The target was a WYL domain-containing protein from Bacillaceae, possibly just one domain of it.

Target sequence: MGYLFRESMDHQKPIQVIYLSKKGEISQRNIIIMKKTATSIIARCLLRGKMRTFRVDQILAASFTSSDYSS

Starting nanobody, numbered sequentially along the chain: DVQLVESGGGSVQAGGSLRLSCAASGKTSNIILMGWFRQAPGKEREGVAAGNRRGDYTYYADSVKGRFTVSLDNAENTVYLQMNSLKPEDTALYYCAALALISMYSGGLSVEWYWGQGTQVTVSS

All structures and binding outcomes described here were predicted by a model, and none was measured.

Trial 1 made the mutations p.Ile32Leu + p.Leu33Asn + p.Gly107Asp in the nanobody. In CDR1, Ile32 rested against the target's Leu60 and Ala61, and Leu33 against Leu60, while Gly107 in CDR3 grazed the target's Ser63, Phe64 and Ser66. The variant was predicted to bind far more weakly than the starting sequence, which remained the working design. The model could not place it reliably. A polar asparagine may have suited the hydrophobic Leu60 poorly, though any of the three mutations could have been responsible.

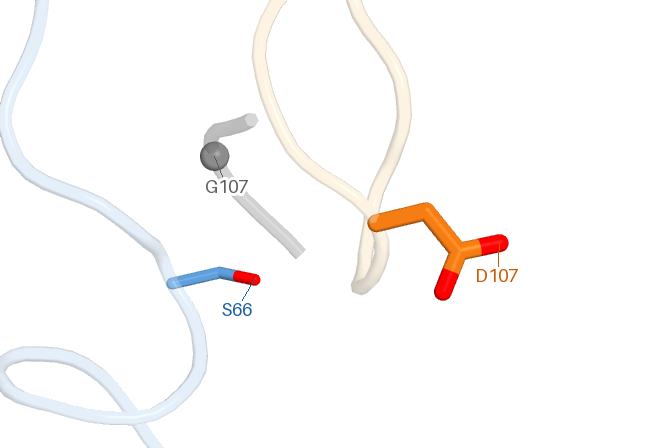
The p.Gly107Asp variant laid onto the earlier pose near target Ser66, with the old side chain gray, the new one orange and target residues blue. In every panel, a dashed line is a polar contact in that particular model; the text counts only contacts that most of the models share.

Trial 2 tested p.Ser106Gln + p.Leu109Phe, both in CDR3. Ser106 brushed the target's Ser66. Leu109 lay across the target's strand residues Ile18, Ala61, Ala62 and Ser63, and its backbone hydrogen-bonded to Gln16. By the score, the pair was inferior and was dropped. No dependable binding mode emerged. A rigid ring may have fitted the leucine's site badly, but its effect could not be separated from the glutamine's.

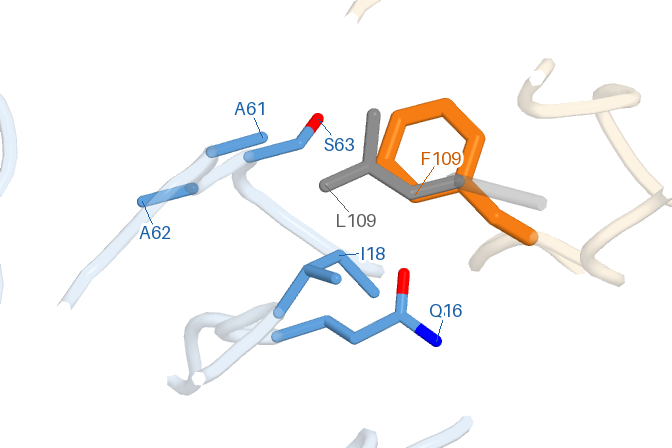
Close-up of p.Leu109Phe with target Gln16, Ile18, Ala61, Ala62 and Ser63.

Trial 3 combined p.Arg54Lys + p.Tyr105Gly + p.Glu112Lys. Arg54 in CDR2 hydrogen-bonded to the target's backbone at Val56, Asp57 and Ile59, whereas the two CDR3 residues had no lasting partner. These mutations were predicted to destabilize the complex and were not kept. The pose became uncertain. Lysine cannot reproduce arginine's spread of hydrogen-bond donors, but a loosened CDR3 or the charge reversal could also have mattered.

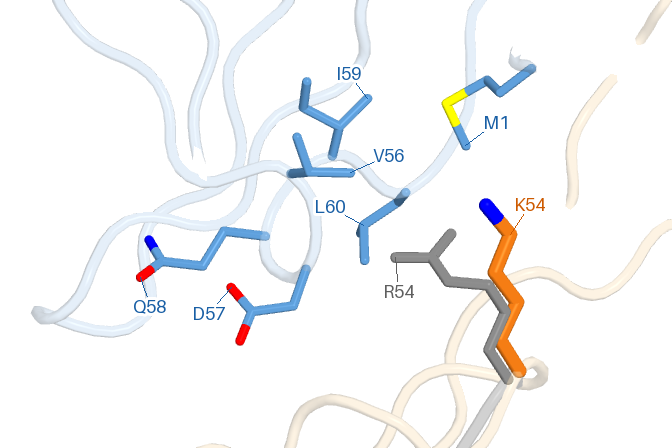
Close-up of p.Arg54Lys with target Met1 and the stretch from Val56 to Leu60.

In trial 4 the mutations were p.Arg54Phe + p.Tyr59Arg + p.Leu109Arg. Arg54 and Leu109 had the contacts just described, and Tyr59 in CDR2 leaned on the target's Lys23 and Gly24. Predicted binding weakened sharply, leaving the working design unchanged. The variant had no trustworthy placement. Plausibly, one new arginine was repelled by the target's Lys23 and the other put a charge on a largely nonpolar patch.

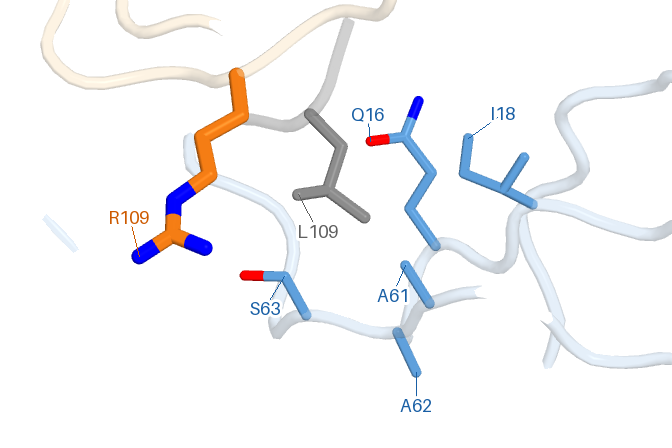
The p.Leu109Arg variant laid onto the earlier pose with target Gln16, Ile18, Ala61, Ala62 and Ser63.

Trial 5 introduced p.Asn52Pro + p.Leu109Met. Asn52 in CDR2 hydrogen-bonded to the backbone of the target's Asp57, and Leu109 covered the patch around Ile18 and Ala61. The pair was predicted to strengthen binding and entered the working design. Met109 kept the leucine's contacts, added side-chain contact with the target's Gln16, and gained a backbone hydrogen bond to Gln28. Pro52 only skimmed the target's Leu60, and the hydrogen bonds from both Asn52 and Arg54 disappeared, so they were evidently dispensable in this setting. Flexible methionine may have followed the strand surface better, although proline could also have helped by shaping CDR2.

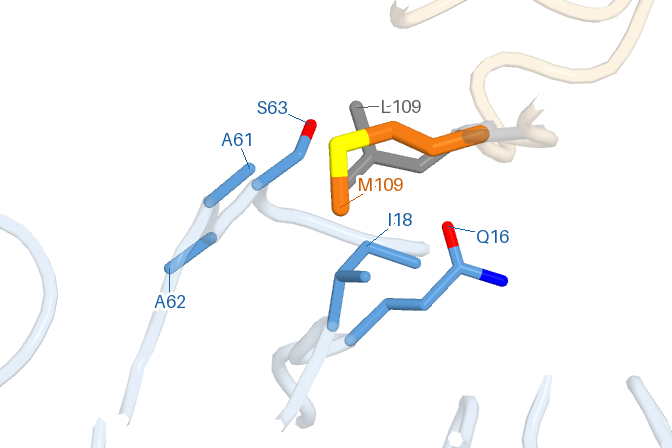
Close-up of p.Leu109Met with target Gln16, Ile18, Ala61, Ala62 and Ser63.

Trial 6 applied p.Tyr57His + p.Leu101Ile. The nanobody's Tyr57, in CDR2, sat against the target's Leu20 and the helical residues Asp57 and Gln58, while Leu101 in CDR3 met the target's Ala61. The result was far inferior by the score and was set aside. His57 reached the same three partners, and Ile101 retained only a faint contact with Ala61. These small differences did not explain so large a loss, though a smaller, more polar ring may have covered Leu20 less well.

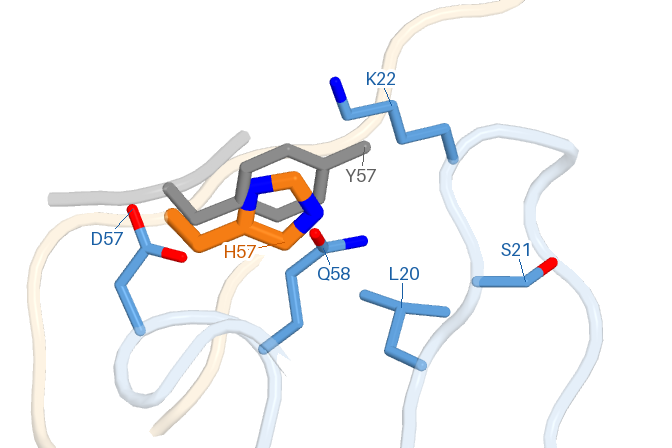
Close-up of p.Tyr57His with target Leu20, Ser21, Lys22, Asp57 and Gln58.

Trial 7 brought together p.Arg53Val + p.Leu101Ile + p.Ile102Val. Of the three original residues, only Leu101 consistently touched the target, at Ala61. The model predicted a more stable complex, and all three mutations were carried forward. Val53 and Val102 found no regular partner, and Ile101 again merely grazed Ala61. Elsewhere, Ile32 gained contact with the target's Ala61 and Pro52 settled against Leu60, suggesting an indirect benefit through loop positioning. Since Ile101 was tolerated here, histidine became the likelier cause of the loss in trial 6.

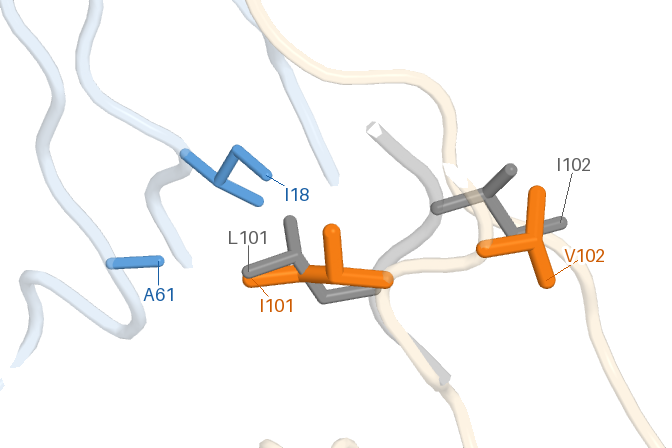
Close-up of p.Leu101Ile and p.Ile102Val with target Ile18 and Ala61.

Trial 8 tried p.Ile101Phe + p.Gly108Asp in CDR3. Ile101 lightly touched the target's Ala61, and Gly108 brushed its Gln16 and Thr65. A large destabilization of the complex was predicted, so neither mutation was retained. The model found no convincing arrangement. Both replacements added bulk near the target, and losing glycine may also have restricted the backbone next to Met109.

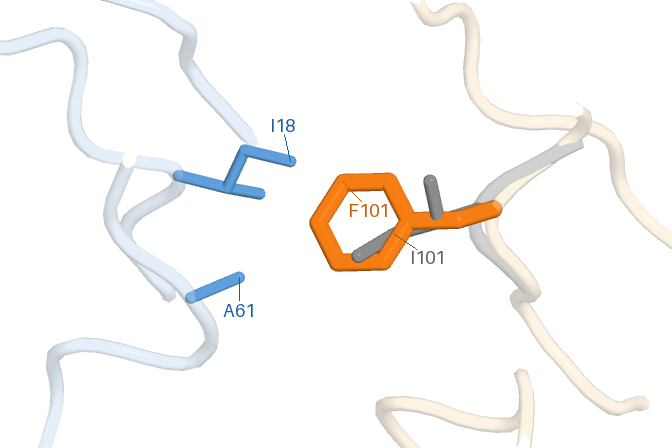
The p.Ile101Phe variant laid onto the earlier pose with target Ile18 and Ala61.

Trial 9 made the single mutation p.Val111Ile. By then, Val111 in CDR3 only just reached the target's Ile18 and Gln28. This variant was superior by the score and became the working design. Ile111 sat firmly against Ile18. Its extra methylene group probably closed a small hydrophobic gap while preserving the branched shape of valine.

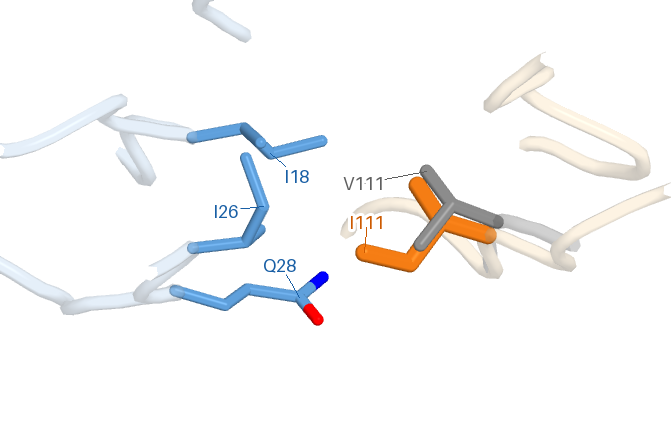
Close-up of p.Val111Ile with target Ile18, Ile26 and Gln28.

Trial 10 paired p.Pro52Leu + p.Gly108Phe. Pro52 rested on the target's Leu60, and Gly108 still lay at the edge of Gln16 and Thr65. Binding was predicted to weaken greatly, and the working design stood. No reliable pose was obtained. Leucine may have removed a useful constraint on CDR2, or phenylalanine may have crowded a spot that glycine fitted. As in trial 8, a second mutation prevented a clear verdict on position 108.

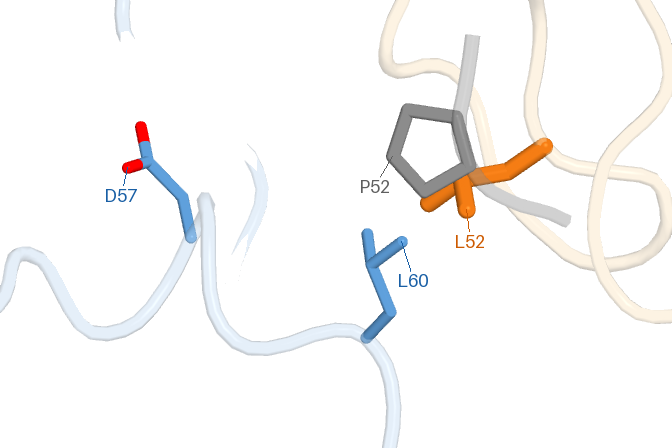
Close-up of p.Pro52Leu with target Asp57 and Leu60.

Trial 11 examined p.Tyr105Thr, at a CDR3 residue with no persistent target contact. Predicted binding was essentially unchanged, and the working design kept tyrosine. Threonine did not engage the target either, which suggested that the aromatic ring contributed little to the interface.

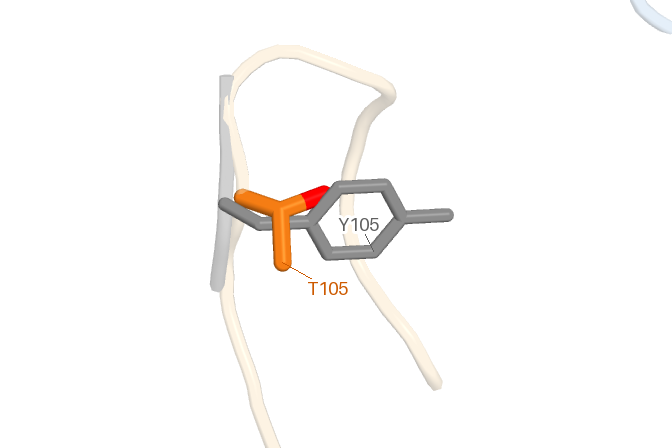
Close-up of p.Tyr105Thr, with no target residue near enough to be drawn.

Trial 12 consisted of p.Leu33Tyr + p.Leu99Phe. Leu33 contacted the target's Leu60, and Leu99 in CDR3 contacted its Ile26. The score rated this variant far inferior, and it was discarded. Its position on the target was unresolved. Two aromatic rings may have been too bulky for sites that leucines already filled, though either alone might have caused the loss.

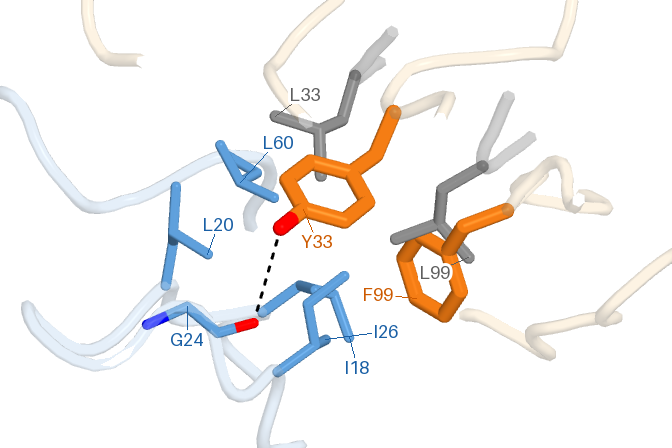
Close-up of p.Leu33Tyr and p.Leu99Phe with target Ile18, Leu20, Gly24, Ile26 and Leu60.

Trial 13 changed only the leucine facing the target's Leu60, through p.Leu33Ile. The mutation was predicted to destabilize the complex severely, so leucine stayed. Again the model could not settle on a pose. Isoleucine matches leucine in size and is similarly hydrophobic, but branches closer to the backbone. The position therefore seemed to need leucine's particular shape, a reading consistent with the earlier variants carrying asparagine and tyrosine.

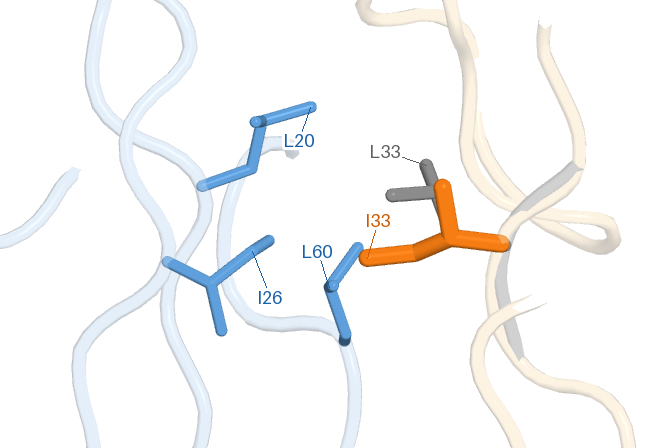
The p.Leu33Ile variant laid onto the earlier pose with target Leu20, Ile26 and Leu60.

Trial 14 tested p.Ile32Lys + p.Gly108Thr + p.Met109Leu. Ile32 now touched the target's Ile18, Leu60 and Ala61, and Gly108 skimmed Gln16 and Thr65. Met109 spanned the target's Gln16, Ile18 and Ala61 to Ser63, with backbone hydrogen bonds to Gln16 and Gln28. The model predicted weaker binding, and the mutations were left out.

Lys32 kept only a slight contact with Leu60, Thr108 brushed Gln16 and Gln28, and Leu109 reproduced all of methionine's contacts. Ile101 took up contact with the target's Ile18, Leu60 and Ala61, but Ser106 lost its backbone hydrogen bonds to the target's Thr65 and Ser66. Poorer hydrophobic cover at position 32 and a shifted CDR3 backbone were thus likelier explanations than the return to leucine.

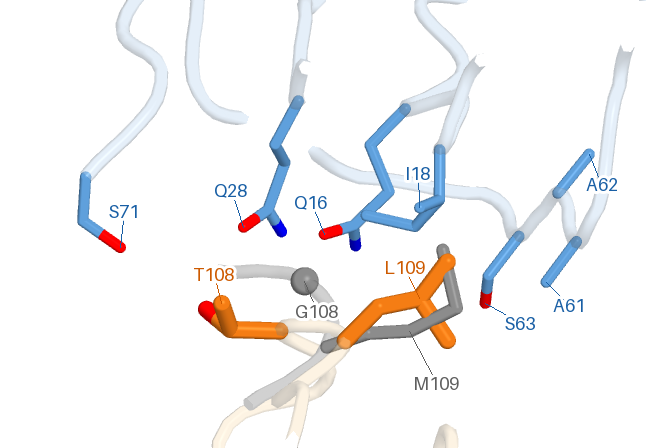
Close-up of p.Met109Leu and p.Gly108Thr with target Gln16, Ile18, Gln28, Ala61, Ala62, Ser63 and Ser71.

Trial 15 made the mutations p.Asn30Gly + p.Thr58Lys, in CDR1 and CDR2 respectively. Neither original residue had a regular partner on the target. Together they were predicted to strengthen binding and joined the working design. The new residues formed no lasting target contacts either, so the interface offered no explanation for the gain.

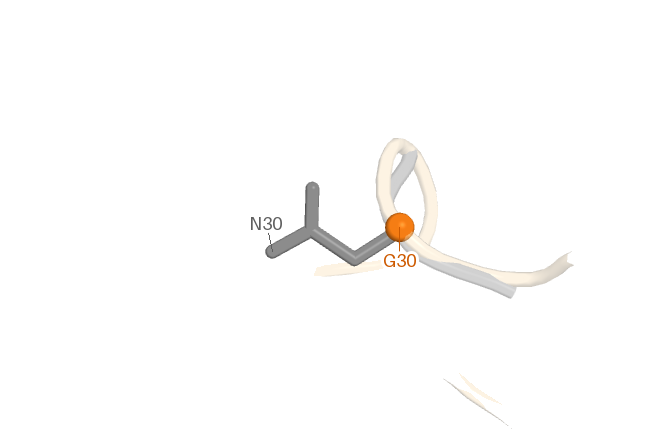
Close-up of p.Asn30Gly, with no target residue near enough to be drawn.

Trial 16 tested p.Tyr57Val, replacing the ring that lay against the target's Leu20, Asp57 and Gln58. The predicted complex was much less stable, and tyrosine was retained. Val57 reached only the target's Asp57, and the nearby Tyr59 lost its contact with the target's Lys22. Taken with the histidine variant, this suggested that the site needed a large aromatic side chain, both to cover Leu20 and perhaps to support the neighboring tyrosine.

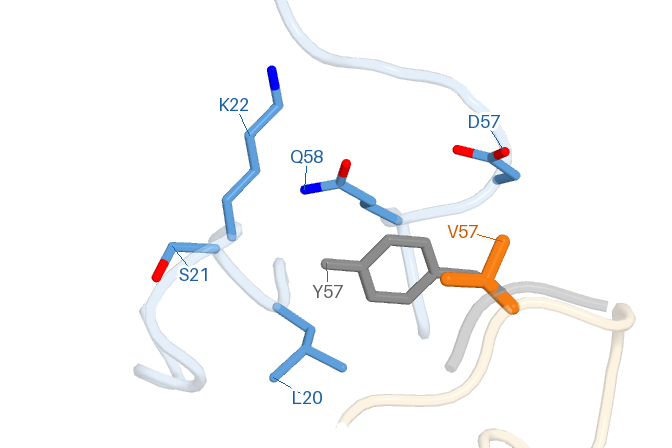
Close-up of p.Tyr57Val with target Leu20, Ser21, Lys22, Asp57 and Gln58.

The best design overall came from trial 15 and carried p.Asn30Gly + p.Asn52Pro + p.Arg53Val + p.Thr58Lys + p.Leu101Ile + p.Ile102Val + p.Leu109Met + p.Val111Ile. It was far superior to the starting nanobody by the score, and its interface was modelled with confidence.

Final sequence: DVQLVESGGGSVQAGGSLRLSCAASGKTSGIILMGWFRQAPGKEREGVAAGPVRGDYKYYADSVKGRFTVSLDNAENTVYLQMNSLKPEDTALYYCAALAIVSMYSGGMSIEWYWGQGTQVTVSS

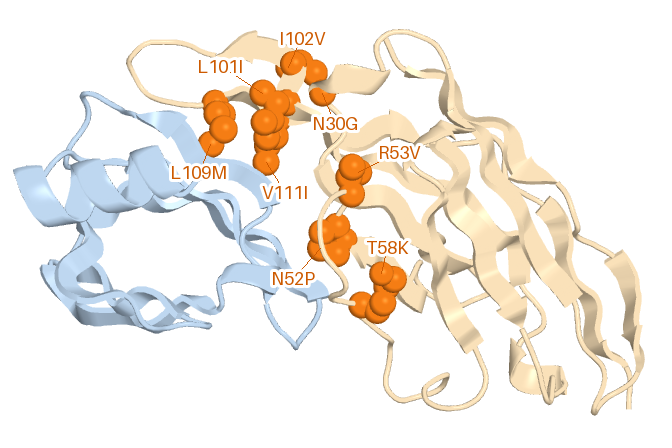
The final complex, with the target pale blue, the nanobody pale orange and side chains that differ from the start shown as orange spheres.

The predictions favored closely fitting aliphatic side chains over the target's strands. The nanobody's Ile32, Leu33 and Pro52 gathered around target Leu60, Leu99 met Ile26, and Met109 and Ile111 covered Ile18, with Met109 extending across Ala61 to Ser63. Single mutations gave the clearest support for leucine at 33, isoleucine at 111 and tyrosine at 57, the last facing the target's Leu20, Asp57 and Gln58. Beside it, Tyr59 lay along the target's Lys22 to Gly24. The modelled hydrogen bonds came from the CDR3 backbone at Ser106, Gly107 and Met109, reaching the target's Gln16, Gln28, Thr65 and Ser66.

The predictions argued against shrinking Tyr57 or altering the branching of Leu33. They also disfavored charged or aromatic replacements at the aliphatic contacts, and larger residues in place of Gly107 or Gly108, although that evidence came only from combined mutations.